The target is a DUF1488 family protein from Rhizorhabdus wittichii.

Target sequence (its residues carry no prefix): MNHRPAGGIEIFPATAGWATDEDGIRVQGRSAEGPFTVLITRAGLAALVGRDRCELSAPMAWTLFERFSAKIAALIEREHAARPASSIRIDYADVERVG

Starting antibody Fv (H: for heavy, L: for light, each numbered sequentially): VH: EVKLEESGGGLVQPGGSMKLSCAASGFTFNGFHIDWVRQSPEKGLEWVAEILVTRPGEAIHYAESVKGRFTVSRDDSKSSVYLQMNSLRAEDTGIYYCSGDFNVYWGQGTLVTVSA VL: QVVLTQSPGIMSASPGEKVTITCSASSSVSFIYWFQQKPGTSPKLWIYSTSRLESGVPARFRGSGSGTSYSLTISRMEAEDAATYYCQQSSETSHTFGGGTKLEIK

Predicted complex (target, then binder):
Amino acid sequence: MNHRPAGGIEIFPATAGWATDEDGIRVQGRSAEGPFTVLITRAGLAALVGRDRCELSAPMAWTLFERFSAKIAALIEREHAARPASSIRIDYADVERVG
Amino acid sequence: EVKLEESGGGLVQPGGSMKLSCAASGFTFNGFHIDWVRQSPEKGLEWVAEILVTRPGEAIHYAESVKGRFTVSRDDSKSSVYLQMNSLRAEDTGIYYCSGDFNVYWGQGTLVTVSA
Amino acid sequence: QVVLTQSPGIMSASPGEKVTITCSASSSVSFIYWFQQKPGTSPKLWIYSTSRLESGVPARFRGSGSGTSYSLTISRMEAEDAATYYCQQSSETSHTFGGGTKLEIK
Repeated sequence: MNHRPAGGIEIFPATAGWATDEDGIRVQGRSAEGPFTVLITRAGLAALVGRDRCELSAPMAWTLFERFSAKIAALIEREHAARPASSIRIDYADVERVG
Repeated sequence: EVKLEESGGGLVQPGGSMKLSCAASGFTFNGFHIDWVRQSPEKGLEWVAEILVTRPGEAIHYAESVKGRFTVSRDDSKSSVYLQMNSLRAEDTGIYYCSGDFNVYWGQGTLVTVSA
Repeated sequence: QVVLTQSPGIMSASPGEKVTITCSASSSVSFIYWFQQKPGTSPKLWIYSTSRLESGVPARFRGSGSGTSYSLTISRMEAEDAATYYCQQSSETSHTFGGGTKLEIK
């Protein structure tokens, strides 16, 4: 059986891509329950830094995804533990709730 | 249109002090993130410090090479960020840029020369 | 602290040549950003998140890599591509730039 090195979820940043239809970054993850996808919306990324601008440019969104990778992973882990599913969404309210 | 304009550079002796200003316009300054990045022929681009908005407050981080000597501050009423530089050394010489929203926007730079 | 080492430090290329500039990280990073700077001007964001071209960047540019090994490639050198290129990575509390690669036209 495969051993999970981190003992929880694992996120694969190299799979991250822009999801035009959902306006955010979609990334693949894996847990003991199997593979899952995560969508972190542009609004969710903006919430990490208290931004209230109408527009978060694509370079800024990707920079936030990288800069806050540990916090984003913790948010994903919390949502996965609360509702194990093959698809997870992190939006503005989800980020604010952790605050 | 976002604009960033640095000022306050000049000649200063080792051990001296200098304060740089970054005036920002063309966006809502609240929530705007500013980095200071300097450039020299010897080292190229070198990140110096940042001030960024987080919920519920702000975070300020410094490069190890300037910690304890440099202080970043902001004045939202003037849409400005400042870099107070103390105990200046020859290696602090360079062009100082203010850069916005994680290096998406850049000012024109201001030259700081630390020389006896 | 991650150290980024760019190679070569300086190079020349003739028009039409393929150019490759490398950026090696001292430990694994998730993404690399590239900046272009021409003499007398400020740096410009050129490639973000390893492979994504900033608006206005010609399609002849490509970014690639993973882990500790990243590159910027120009499929066919043009005179306007002569510049210094810097790679960058960021963490939540610090950033690091590479030492730069000066690309000259022959």

The structures here are computed rather than measured, so read every effect on binding as a prediction.

The first design carries H:D101M + L:Y48L. Predicted effect on the binder's hold on the target: much looser. In the starting design, H:Asp101 in CDR-H3 forms a salt bridge with Arg51 and rests against Met60, while the framework residue L:Tyr48 lies across Ala58, Pro59 and Trp62. Methionine has no charge to offer Arg51, and leucine lacks a flat ring to lay against proline and tryptophan. The variant has no reliable pose, and either change could be responsible.

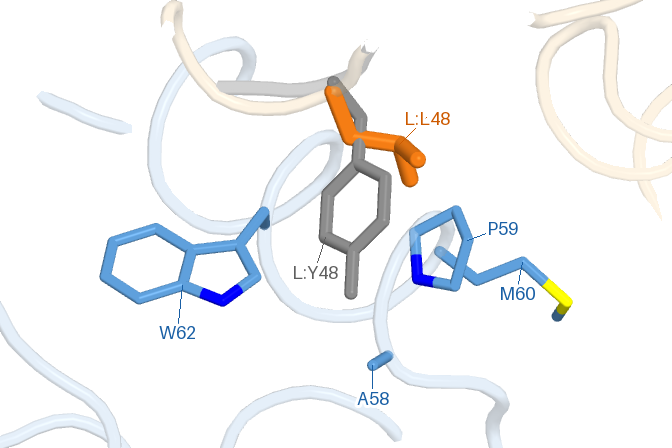
L:Y48L laid onto the earlier pose near Ala58, Pro59, Met60 and Trp62, with the old side chain gray, the new one orange and target residues blue. In every panel, a dashed line is a polar contact in that particular model; the text counts only contacts that most of the models share.

After H:D101V alone, the predicted affinity is far lower than the starting design's. The complex again can't be placed with confidence, even with L:Tyr48 intact. Valine and methionine could both suit a neighbor like Met60, but neither can pair with Arg51, so the missing carboxylate is the likely problem.

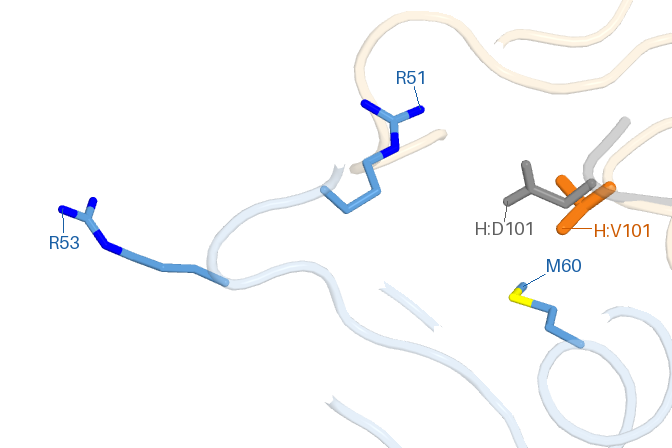
H:D101V with the target's Arg51, Arg53 and Met60.

Introduce H:V53L + L:Y48W and what you get is a predicted decline in binding. H:Val53 in CDR-H2 only grazes Val49, so it has little direct contact to lose. Tryptophan keeps L:48 aromatic, but its larger ring system may fit poorly over Ala58, Pro59 and Trp62. Without a dependable pose that remains a guess, and the leucine could also contribute.

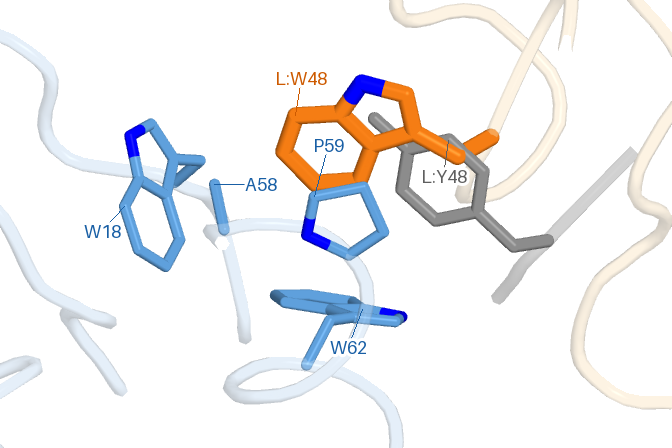
L:Y48W with the target's Trp18, Ala58, Pro59 and Trp62.

The predicted binding call for L:R52I is essentially no change. L:Arg52 in CDR-L2 leans on Trp62, and isoleucine does the same, so this contact doesn't appear to need a positive charge. Elsewhere, L:Glu92 slips off Phe68 at no evident cost. The starting design remains the best design so far.

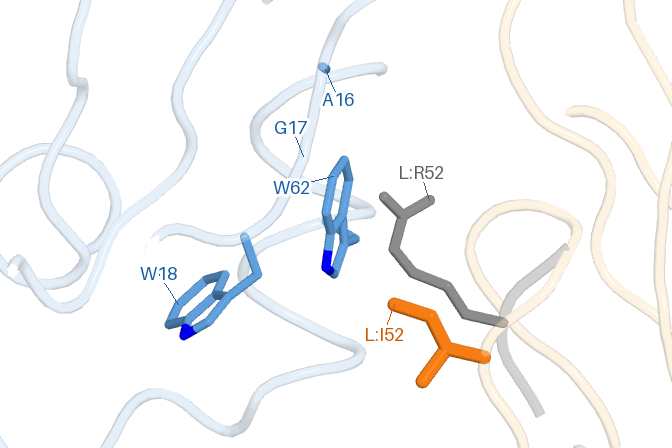
L:R52I with the target's Ala16, Gly17, Trp18 and Trp62.

Next change: L:Y48V. Predicted effect on the hold: looser. This isolates the tyrosine, and the model no longer settles on a trustworthy pose. Valine is short and branches close to the backbone, so it probably can't span Ala58, Pro59 and Trp62 as the ring does. A framework residue can matter as much as one in a CDR.

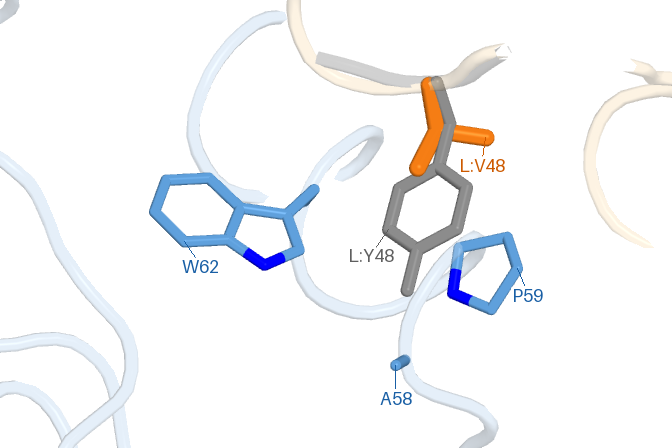
L:Y48V laid onto the earlier pose, with the target's Ala58, Pro59 and Trp62.

After H:F102L + L:E54D, the predicted affinity is about the same. Leucine in CDR-H3 keeps the phenylalanine's contacts with Thr63, Leu64 and Arg67, which suggests that this spot wants hydrophobic bulk, aromatic or otherwise. L:54 just brushes Pro59 with either acid, and L:Glu92 again lets go of Phe68. Neither change is kept.

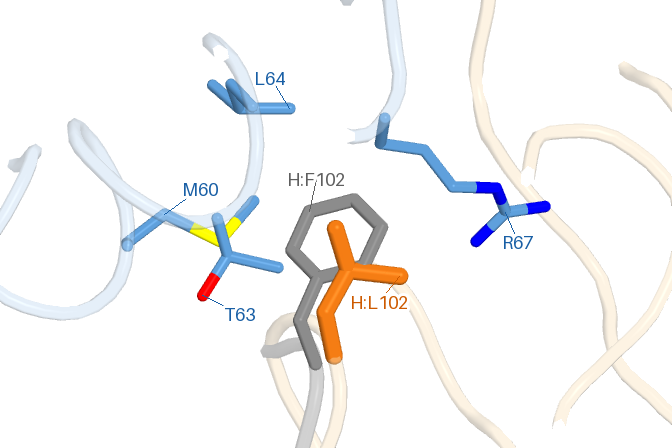
H:F102L with the target's Met60, Thr63, Leu64 and Arg67.

Introduce L:E92G and the model shows no real shift in binding. L:Glu92 in CDR-L3 has backbone hydrogen bonding with Arg67 and sits against Phe68, whereas glycine keeps only a faint touch on Arg67. L:Ser91 loses its backbone hydrogen bond to Arg67 too, while H:Asn30 gains a bond to the backbone of Gly50. That may compensate, or these CDR-L3 contacts may be worth less than they look. The glutamate stays.

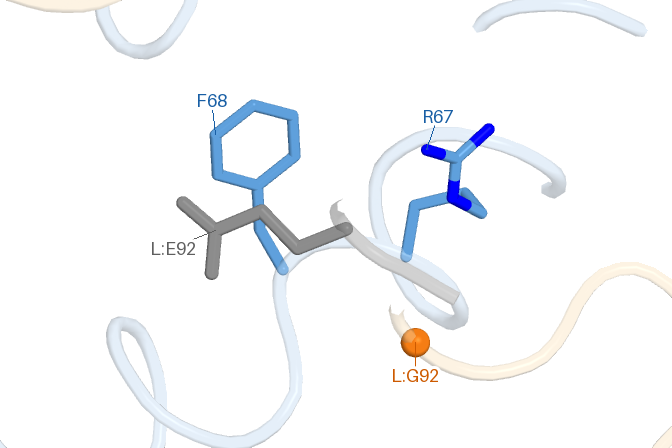
L:E92G with the target's Arg67 and Phe68.

The predicted call for H:F32L + L:R52N is a gain. H:32 in CDR-H1 hardly reaches Arg51 before or after, and the shorter L:Asn52 gives up most of the contact with Trp62, so the local contacts don't explain it. Farther off, L:Glu92 trades a backbone hydrogen bond to Arg67 and its Phe68 contact for packing against Arg67 and a hydrogen bond to the Ala70 backbone. A small resettling of the interface may be what helps, but neither change can be credited alone. Both are kept, making this the best design so far.

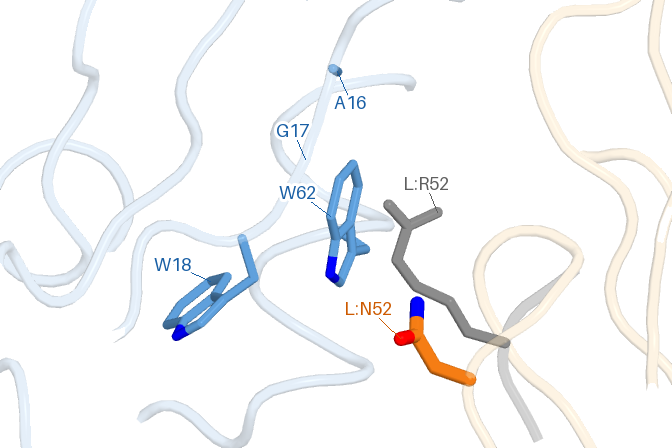
L:R52N with the target's Ala16, Gly17, Trp18 and Trp62.

On that background, the change is H:G31N + H:H33F. Predicted effect on the hold: tighter. H:Gly31 offers Arg51 only a backbone hydrogen bond; asparagine keeps it and adds a side chain that lies along the arginine. H:His33 touches Val49, and phenylalanine extends that contact to Met60, a natural partner for a nonpolar ring. Either addition in CDR-H1 could account for the gain, and both go into the best design so far.

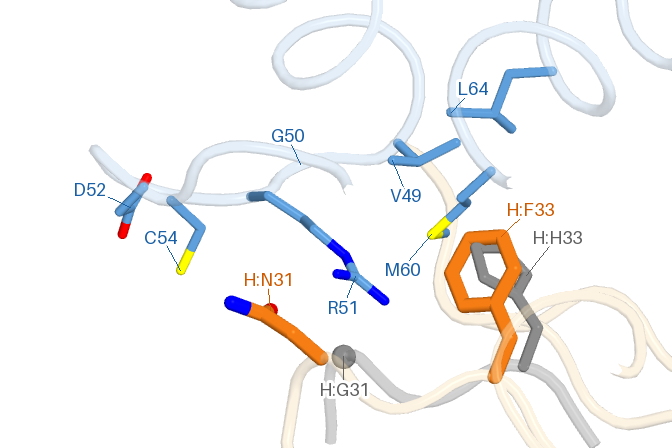
H:G31N + H:H33F with target residues including Val49, Gly50, Arg51, Met60 and Leu64.

After L:Y48I, the predicted affinity is lower. Isoleucine still meets Pro59 and Trp62 but no longer reaches Ala58. A new hydrogen bond from H:Asn31 to Arg51 and a contact between H:Thr54 and Val49 don't make up for it. As with valine, hydrophobicity alone seems insufficient, probably because the patch suits tyrosine's length and flat shape.

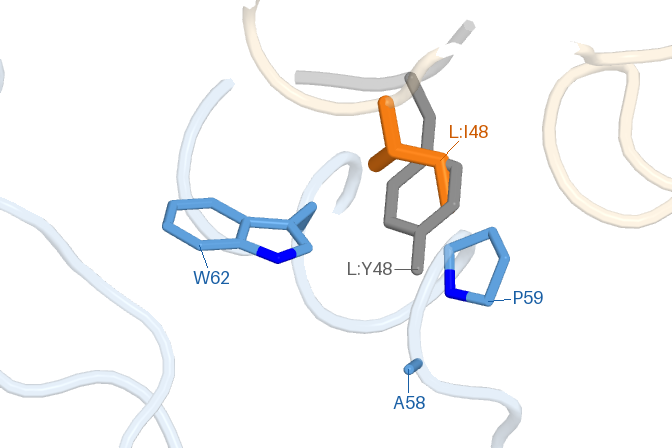
L:Y48I with the target's Ala58, Pro59 and Trp62.

Introduce H:N31L + L:Y48D and you get a steep predicted decline in binding, with no credible pose to inspect. Aspartate puts a short, charged side chain where tyrosine covers a nonpolar patch, which is likely costly. Leucine at H:31 could in principle keep the backbone bond to Arg51, but it removes a polar side chain beside that charge. Its share of the loss is unknown.

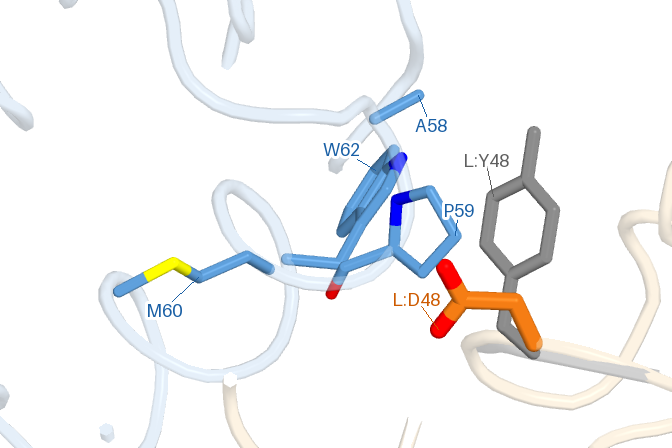
L:Y48D laid onto the earlier pose, with the target's Ala58, Pro59, Met60 and Trp62.

For L:S90N, the predicted binding call is a gain. L:Ser90 in CDR-L3 is by now hydrogen bonded to Arg67. Asparagine keeps that bond and is large enough to press against both Thr63 and Arg67, so it plausibly fills space without giving up the polar partner. Across the interface, H:Asn31 also picks up a hydrogen bond to Glu55. This becomes the best design so far.

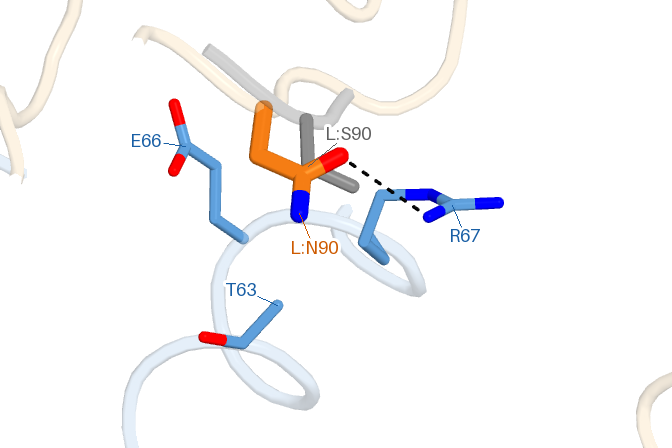
L:S90N with the target's Thr63, Glu66 and Arg67.

Then comes H:T28N. Predicted effect on the hold: neither tighter nor looser. H:Thr28 in CDR-H1 has no lasting contact with the target, and asparagine only skims Glu55. H:Asn31 loses its bond to Glu55 while H:Phe33 gains contact with Phe68. The position looks too peripheral to add much, and the threonine stays.

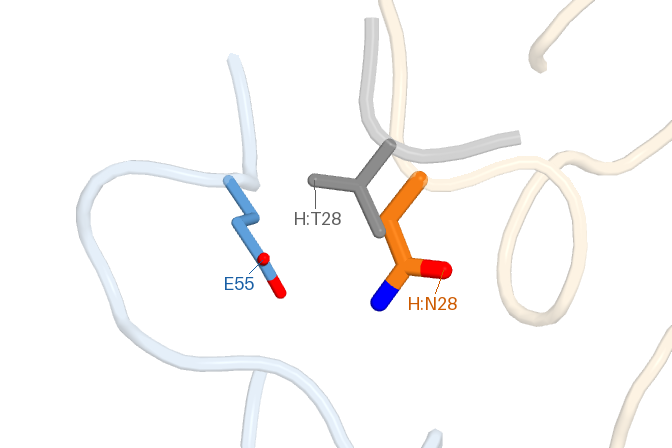
H:T28N with the target's Glu55.

After H:I34V + H:T54I, the predicted affinity is about the same. H:34 stays clear of the target either way. In CDR-H2, isoleucine settles against Val49 and Phe68, where threonine has no steady contact. Its neighbor H:Arg55 also meets Gly50 and forms a backbone-to-backbone hydrogen bond with Val49. The chemistry looks well matched, and the contacts don't explain why it brings no gain. The pair is left out.

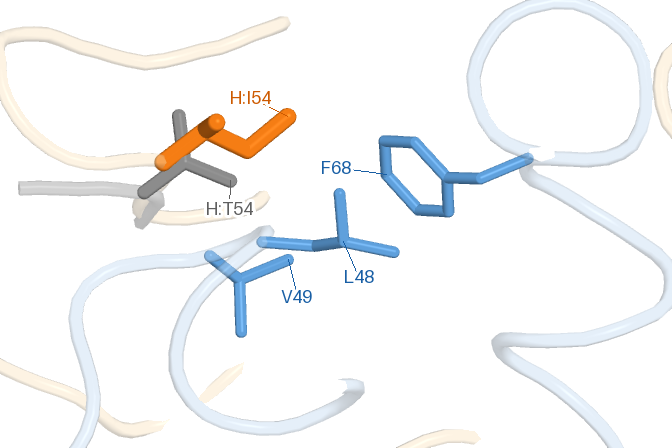
H:T54I with the target's Leu48, Val49 and Phe68.

Introduce L:E92P + L:H95V and there is no clear shift in predicted binding. Proline stays against Arg67 but loses the glutamate's hydrogen bonds to Ser69 and the Ala70 backbone. L:His95, also in CDR-L3, lies against Arg67 and hydrogen bonds to it, while valine scarcely reaches it. New contacts from H:Phe33 to Leu64 and H:Thr54 to Phe68 may offset these losses. Neither change is carried forward.

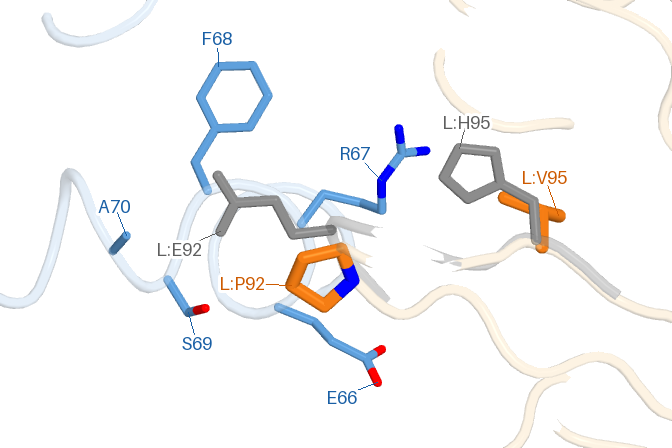
L:E92P + L:H95V with the target's Glu66, Arg67, Phe68, Ser69 and Ala70.

The predicted call for H:F33H, which restores the original histidine, is no appreciable change. Histidine now reaches both Val49 and Met60, just as phenylalanine does. H:Arg55 gains contact with Gly50 and a salt bridge with Glu96, while L:Asn90 stops packing against Arg67. Either ring seems to serve. That hints that H:Asn31 mattered more in the earlier pair, though the background has since changed. Phenylalanine is retained.

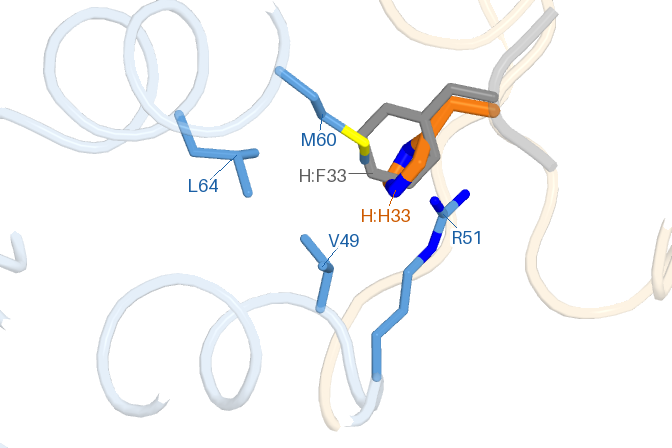
H:F33H with the target's Val49, Arg51, Met60 and Leu64.

Change: L:H95Y. Predicted effect on the hold: looser. Tyrosine loses the histidine's hydrogen bond and close contact with Arg67, and a new bond from H:Asn31 to the Gly50 backbone doesn't compensate. Valine lost the same contacts without a penalty, albeit alongside L:E92P, so the missing bond may not be the whole explanation. The larger ring may also be hard to accommodate here.

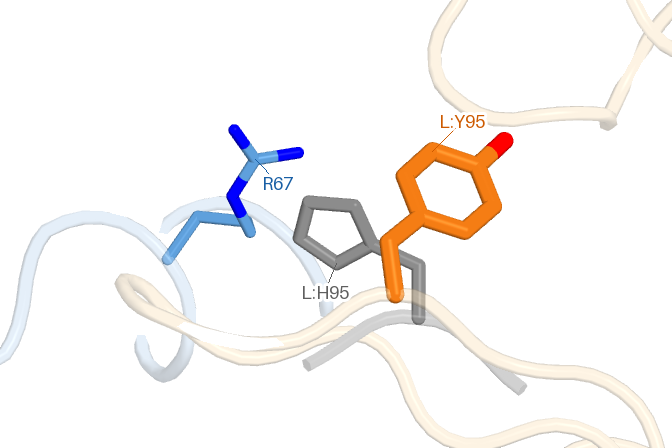
L:H95Y with the target's Arg67.

The best design overall carries H:G31N + H:F32L + H:H33F + L:R52N + L:S90N. It has a confidently modeled interface and is predicted to bind far better than the start.

Final sequence: VH: EVKLEESGGGLVQPGGSMKLSCAASGFTFNNLFIDWVRQSPEKGLEWVAEILVTRPGEAIHYAESVKGRFTVSRDDSKSSVYLQMNSLRAEDTGIYYCSGDFNVYWGQGTLVTVSA VL: QVVLTQSPGIMSASPGEKVTITCSASSSVSFIYWFQQKPGTSPKLWIYSTSNLESGVPARFRGSGSGTSYSLTISRMEAEDAATYYCQQNSETSHTFGGGTKLEIK

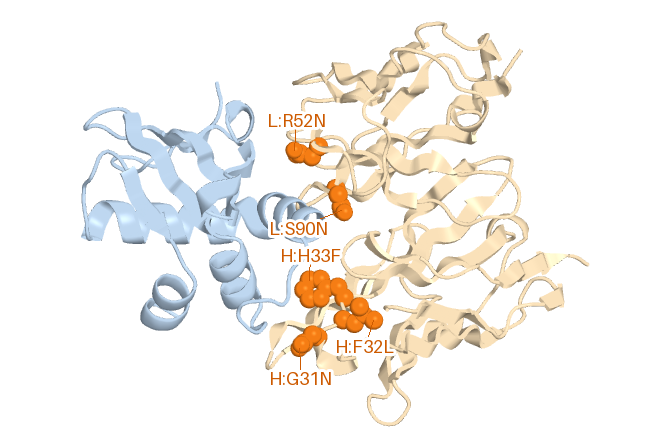
The whole final complex, with the target pale blue, the binder pale orange and side chains that differ from the start as orange spheres.

For this target, the predictions favor keeping an acid at H:101 opposite Arg51 and tyrosine at L:48 across Ala58, Pro59 and Trp62. Around them, they favor nonpolar cover for the target's helical surface: phenylalanine or leucine at H:102 against Thr63 and Leu64, and phenylalanine or histidine at H:33 against Val49 and Met60. L:Phe31 on Trp62, Phe65 and Glu66, L:Leu45 on Pro59 and L:Ser49 on Trp62 also contribute contacts, though none of them was varied.

The target's Arg51 and Arg67 seem to suit compact polar partners that both bond to them and lie alongside them. Asparagine at L:90 has the clearest support, with asparagine at H:31 a likely help. Arg67 also meets L:His95 and forms a salt bridge with the untested H:Glu50. L:52, L:92 and H:28 look more forgiving, and extra contacts at H:54 bring no clear benefit. The predictions argue against hydrophobic replacements for H:Asp101, shorter side chains in place of L:Tyr48, and tyrosine at L:95.